# A minibinder against the EIIA domain of DagR

A lysine near the end of a helix, followed directly by a leucine and a phenylalanine, gave this site its character: a positive charge beside a hydrophobic patch. The target was the PTS EIIA type-4 domain of DagR, a transcriptional regulatory protein from Salmonella typhimurium.

Target sequence: DCGVILIAHGATTATSQAQYVNRVLERELFSAIDMPFEQSVHDTLETLTQMIQTRQYRRLILLVDIGSLIHFGSTISKLFQIDVLLMPNITLTSLLEVGLDLSYETSDLPQLTALLQSKNIPCQLCTPQQENGGKVL

Starting binder, 80 residues: SEEERVKEQQEKVDEIREELLENVINGDPSEEELEEFEILLNDAVSYLEELAKESPAFAPVLEDIRNLRGIFEFVMEYRQ

In silico complex, binder last:
Amino acid sequence: DCGVILIAHGATTATSQAQYVNRVLERELFSAIDMPFEQSVHDTLETLTQMIQTRQYRRLILLVDIGSLIHFGSTISKLFQIDVLLMPNITLTSLLEVGLDLSYETSDLPQLTALLQSKNIPCQLCTPQQENGGKVL
Amino acid sequence: SEEERVKEQQEKVDEIREELLENVINGDPSEEELEEFEILLNDAVSYLEELAKESPAFAPVLEDIRNLRGIFEFVMEYRQ
């Protein structure tokens, strides 16, 4: 119902981090999309859209490391007409911390957004009607 | 009714959204197909801009198609 997808630059970066954190949490929470140097942003977007379609997610938590990927949150939200919680600047340490919070709060993205922001964790709730893309900026 | 007209326009925008997803993002379109899609988008935006001037009920639909045009521009930037 809710997807949790990590996208990171590097041939195996997202996969390795997702596998590690999933092992520590003892759950299959994170899915991963790796972005090797040869893979364009468009190729990555295509992979992401196909994953969302195949898994039929109604909500998405999208964690990204850097760069132009921060725009994927609003893009996906408006393209699929779903809520997307975008979390930028993800590192291994922040994945572990966030993974614990996600274990308790995935059913209500607005509430989860407020919780994370109260902890000064950068995140932005993107909704299909939202023109300005939220507070992460 | 105005509500029915708004719904009809939203359905057309939804069709354009589907085409953007399936043919532009997930497909392998030719340059000619991309140019035709861009024209379709710009025409839809212009038409909805005129409708929204006459009735604010169309404003959410106009916002939606403008968002789709923005997504198209974003995608085109990264295809280069």

The binder met the target with its first and third helices, and each variant was compared with the current lead, the best design up to that point. All structures and binding outcomes here were computed, not measured.

## 1. Glutamate 22 to glutamine

Glu22, on the binder's first helix, hydrogen-bonded to target Gln53. With glutamine in its place, the variant ranked better and became the current lead. The hydrogen bond persisted, so the gain may have come from shedding a charge that the neutral partner did not need.

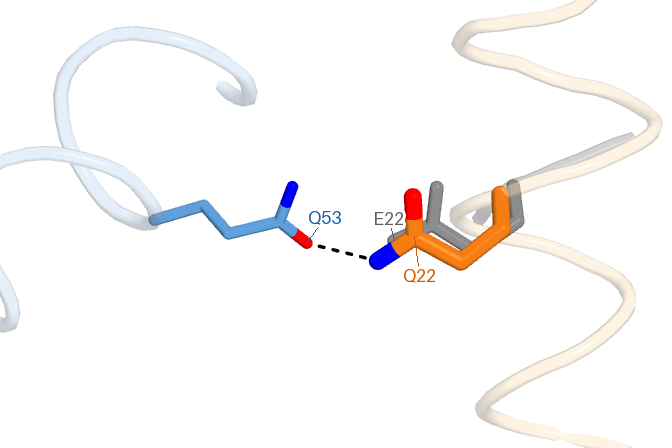
Glutamate 22 to glutamine beside target Gln53, with the old side chain gray, the new one orange and the target blue. The close-ups each come from a single predicted structure, whose polar contacts are dashed; the text goes by what most predictions agree on, which may be fewer bonds.

## 2. Tyrosine 78 to asparagine

Near the end of the third helix, binder Tyr78 rested against target Val41. Asparagine scored slightly above it and was carried forward. The smaller residue still touched Val41, suggesting that this contact did not require an aromatic ring.

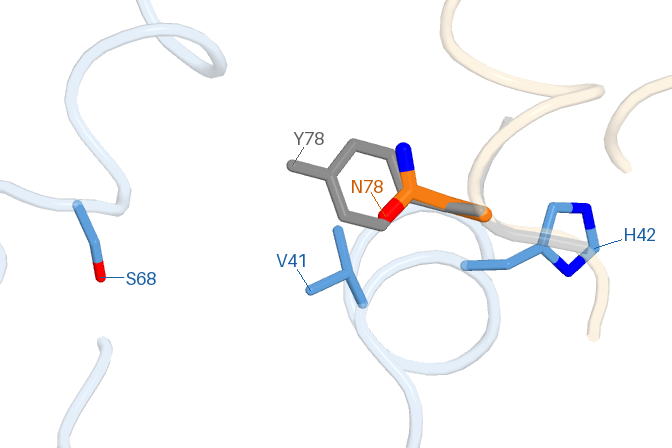
Tyrosine 78 to asparagine, with target Val41, His42 and Ser68.

## 3. Asparagine 26 to methionine, asparagine 67 to aspartate, isoleucine 71 to valine

Binder Asn26, on the first helix, hydrogen-bonded to target Thr49. On the third, Asn67 touched target Lys78, while Ile71 lay against target Thr75, Lys78 and Leu79. Together the mutations were predicted to stabilize the complex, and all three were kept.

Met26 packed against target Thr49 and Gln50, Asp67 formed a salt bridge with Lys78, and Val71 retained the isoleucine's partners. Binder Leu21 lost contact with target Leu79. The new charge pair was a plausible contributor, but this variant could not apportion the credit.

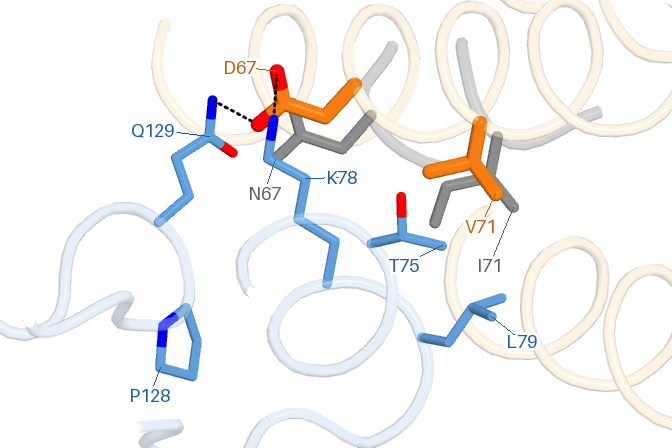
Isoleucine 71 to valine and asparagine 67 to aspartate, with target Thr75, Lys78, Leu79, Pro128 and Gln129.

## 4. Glutamate 63 to tyrosine

Glu63, on the binder's third helix, had no lasting contact with the target. Tyrosine left predicted affinity about the same and was not adopted. It reached target Gly133, but a glycine probably offered the ring too little surface to matter.

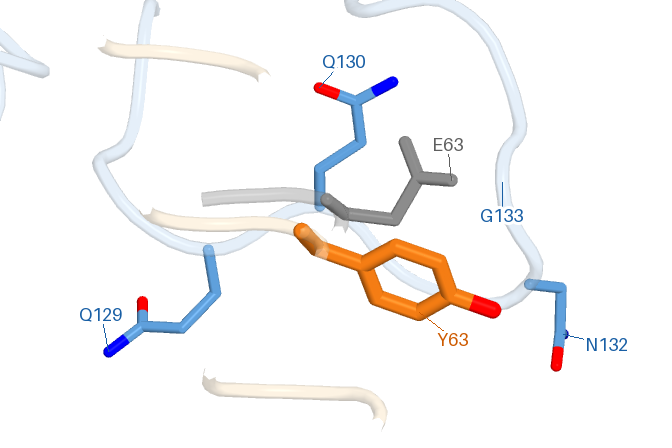
Glutamate 63 to tyrosine, with target Gln129, Gln130, Asn132 and Gly133.

## 5. Arginine 79 to leucine

At the tip of the third helix, binder Arg79 leaned on target His42. The leucine variant scored about level with the current lead, which stayed in place. Leucine also touched His42, so the charge appeared dispensable. Elsewhere, binder Leu21 and Ile25 gained packing while Val71 lost some, changes that may have offset each other.

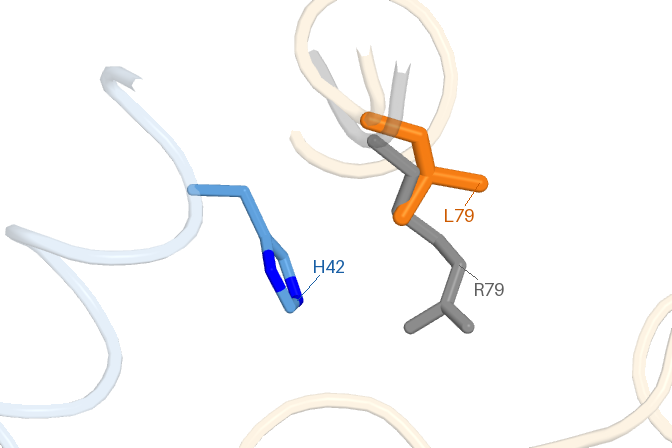
Arginine 79 to leucine beside target His42.

## 6. Proline 60 to asparagine

Binder Pro60, early in the third helix, only grazed target Gln129 and Lys135. Asparagine ranked about the same and was not retained. It hydrogen-bonded to target Asn132 and, through its backbone, to Gln129. Such bonds at the rim of an interface may do little more than replace bonds to water.

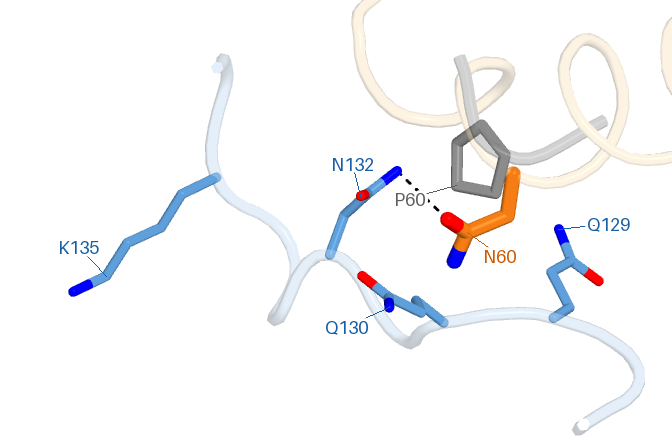
Proline 60 to asparagine, with target Gln129, Gln130, Asn132 and Lys135.

## 7. Leucine 20 to phenylalanine

Leu20, on the binder's first helix, sat against target Leu79. The phenylalanine variant was predicted to bind worse, so leucine stayed. The ring met the same partner, and contacts appeared elsewhere, leaving the decline without a clear cause. Possibly the larger, flat side chain fitted less comfortably.

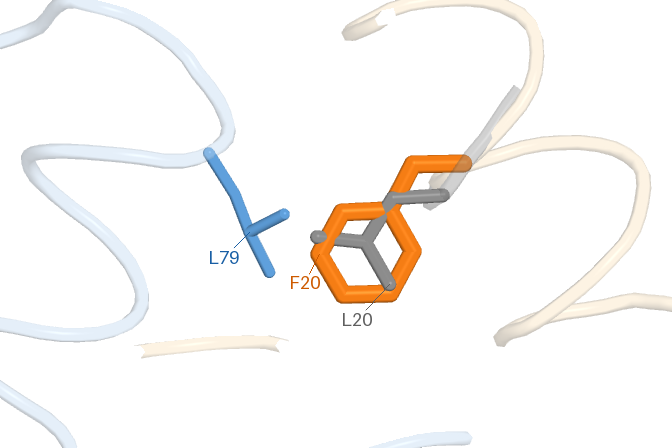
Leucine 20 to phenylalanine beside target Leu79.

## 8. Methionine 26 to tyrosine

Binder Met26 lay across target Thr49 and Gln50. With tyrosine there, predicted affinity fell, and the current lead was unchanged. Tyr26 kept that packing and hydrogen-bonded to target Gln53 and the backbone of Thr49, but binder Gln22 lost its own bond to Gln53. The rigid ring may have made room for itself at its neighbours' expense.

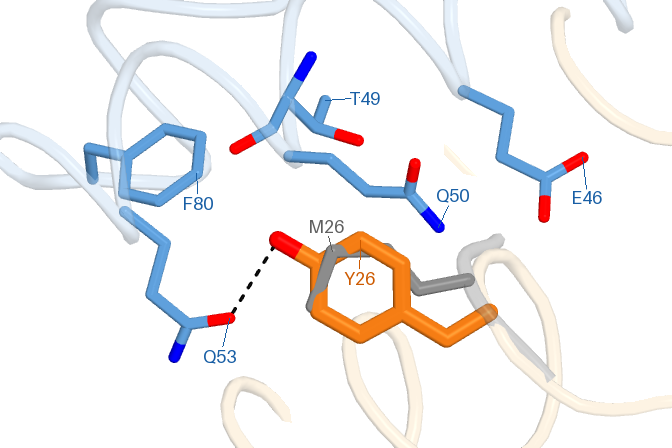
Methionine 26 to tyrosine, with target Glu46, Thr49, Gln50, Gln53 and Phe80.

## 9. Leucine 68 to tyrosine

Binder Leu68, on the third helix, made only glancing contact with target Lys78. Tyrosine scored far below the current lead and was dropped. It packed against Lys78 and hydrogen-bonded to target Gln81, but binder Arg17 lost its bond to the Lys78 backbone. Binder Val71 also parted from Lys78, and binder Phe74 from target His71. The added bulk probably disturbed the seating of both helices.

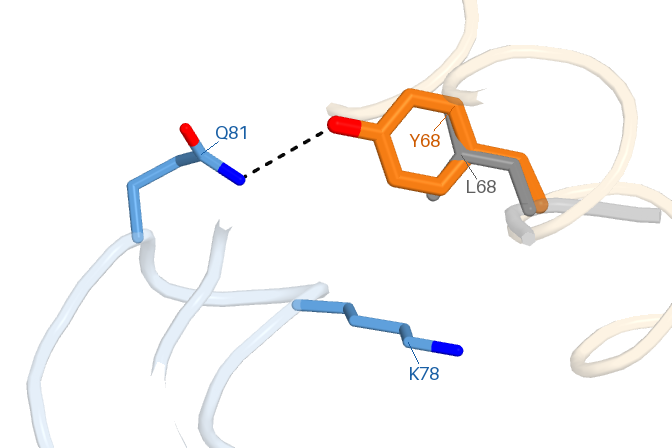
Leucine 68 to tyrosine, with target Lys78 and Gln81.

## 10. Leucine 21 to lysine

On the first helix, binder Leu21 touched target Thr49 and Phe80. Predicted affinity rose with lysine, and this variant became the current lead. Lys21 lay against target Leu79 and Phe80, while binder Ile25 picked up target Thr49 and binder Phe74 reached target Leu45. No salt bridge appeared, so the benefit may have come from lysine's flexible hydrocarbon stem covering the patch while its charge stayed in water.

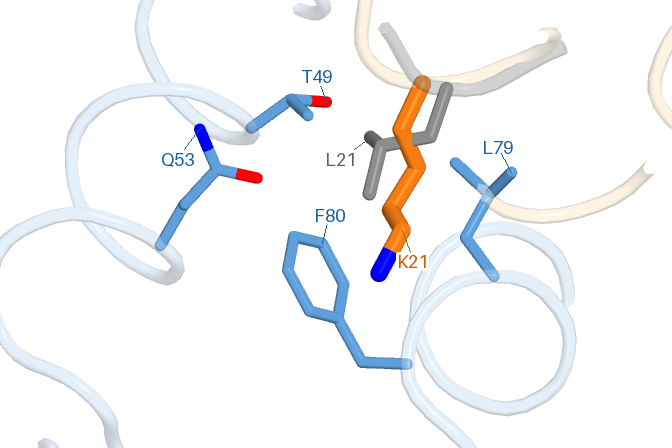
Leucine 21 to lysine, with target Thr49, Gln53, Leu79 and Phe80.

## 11. Isoleucine 16 to alanine, lysine 21 to leucine, proline 60 to leucine

In the binder's first helix, Ile16 had no consistent target contact and Lys21 touched target Leu79 and Phe80. In the third, Pro60 brushed target Gln129. The combination was predicted to destabilize the complex and was set aside.

Neither Ala16 nor Leu60 engaged the target steadily. Leu21 contacted target Thr49, Leu79 and Phe80, while binder Ile25 and Met26 both lost Thr49. Undoing the previous mutation could have explained the decline, although alanine may also have loosened the binder's own packing.

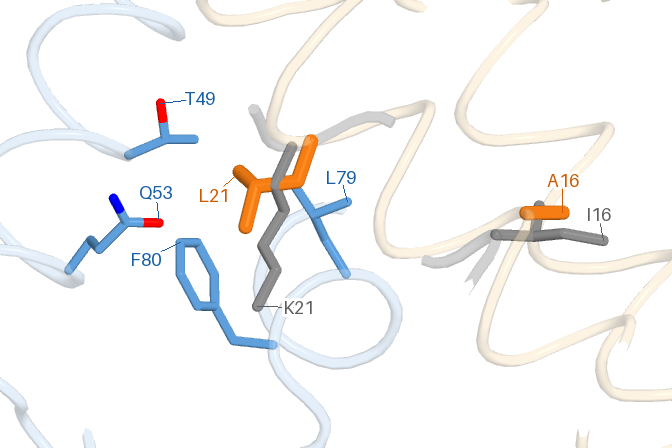
Lysine 21 to leucine and isoleucine 16 to alanine, with target Thr49, Gln53, Leu79 and Phe80.

## 12. Methionine 26 to tyrosine, alongside Lys21

Binder Met26 still rested on target Thr49 and Gln50 when tyrosine was tried again, now with Lys21 in the binder. The variant ranked far worse, and methionine remained. Tyr26 again bonded to the Thr49 backbone, and binder Gln22 again lost target Gln53. Lys21 left target Leu79 and bonded to Gln53, while binder Ile25 lost Thr49. The larger penalty may have reflected the loss of packing that had arrived with the lysine.

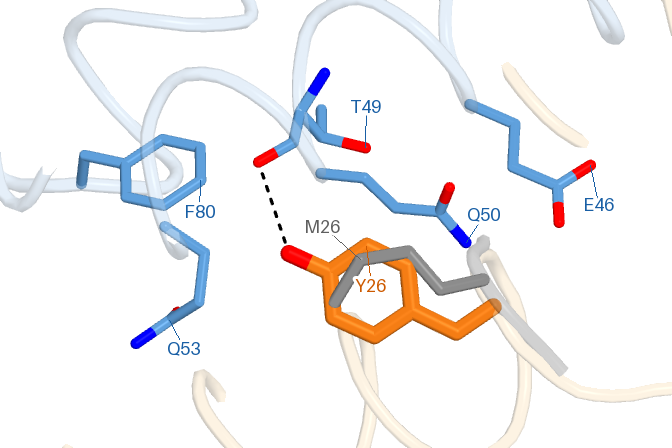
Methionine 26 to tyrosine, shown among target Glu46, Thr49, Gln50, Gln53 and Phe80.

## 13. Isoleucine 25 to serine

From the first helix, binder Ile25 spanned target Thr49 and Leu79. Serine was predicted to bind worse and was not kept. Ser25 touched target Thr49 and Gln50, bonding to the latter through its backbone, but no longer reached Leu79. Binder Val24 and Gly27 gained contacts as Gln22 and Met26 lost theirs, suggesting that the helix slipped without its hydrophobic anchor.

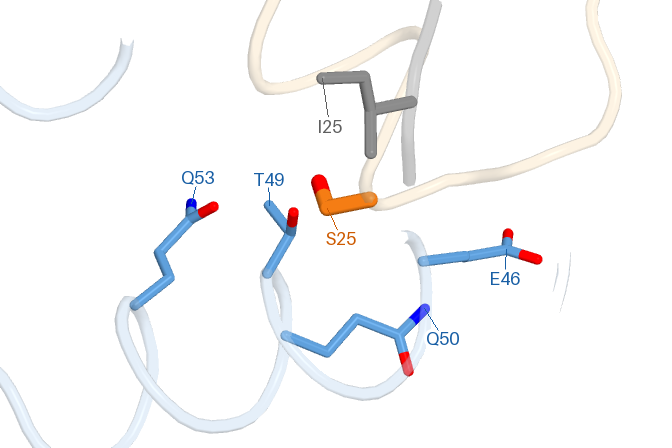
Isoleucine 25 to serine, with the old binder laid onto the new pose beside target Glu46, Thr49, Gln50 and Gln53.

## 14. Aspartate 67 to methionine

Binder Asp67, on the third helix, packed against target Lys78 and formed a salt bridge with it. Predicted affinity fell sharply with methionine, so aspartate stayed. Met67 still touched the lysine but could not pair with its charge, which pointed to the salt bridge as the main value of this position.

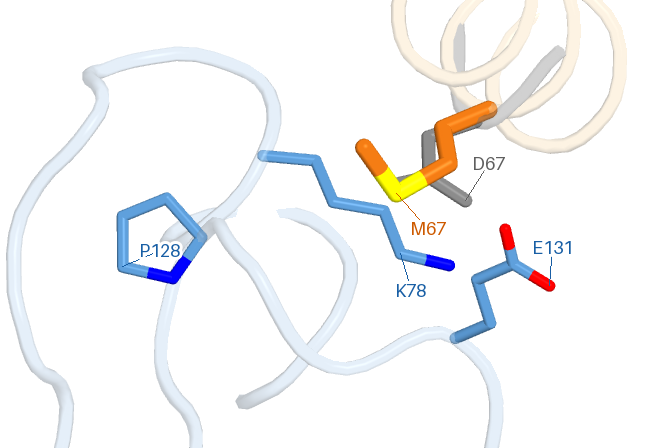
Aspartate 67 to methionine, with target Lys78, Pro128 and Glu131.

## What the target wants from a binder

The best design overall was variant 10, which ranked far better than the start. It carried Lys21, Gln22, Met26, Asp67, Val71 and Asn78 as its changed residues.

Final binder: SEEERVKEQQEKVDEIREELKQNVIMGDPSEEELEEFEILLNDAVSYLEELAKESPAFAPVLEDIRDLRGVFEFVMENRQ

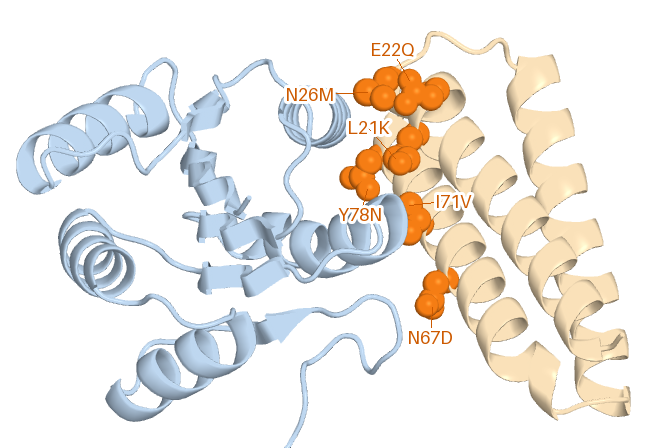
The whole final complex, with the target pale blue, the binder pale orange and side chains that differ from the start as orange spheres.

The predictions favored engaging target Lys78 from both helices, with an aspartate at binder position 67 pairing with its charge and binder Arg17 bonding to its backbone. Around target Leu79 they favored aliphatic packing from binder Leu20, Ile25, Val71 and, apparently, the stem of Lys21. Along target Thr49, Gln50 and Gln53, they preferred a flexible methionine at binder position 26 and a neutral glutamine at 22. Binder Phe74 covered target Leu45, His71 and Phe72, although, like Arg17, it was never varied. Binder positions 78 and 79 were more tolerant.

The predictions argued against aromatic bulk at binder positions 20, 26 and 68, a small polar residue at 25, and loss of the charge at 67. New peripheral contacts from positions 60 and 63 brought no clear predicted gain, and extra hydrogen bonds from positions 26 and 68 did not appear to repay the disturbance to existing contacts.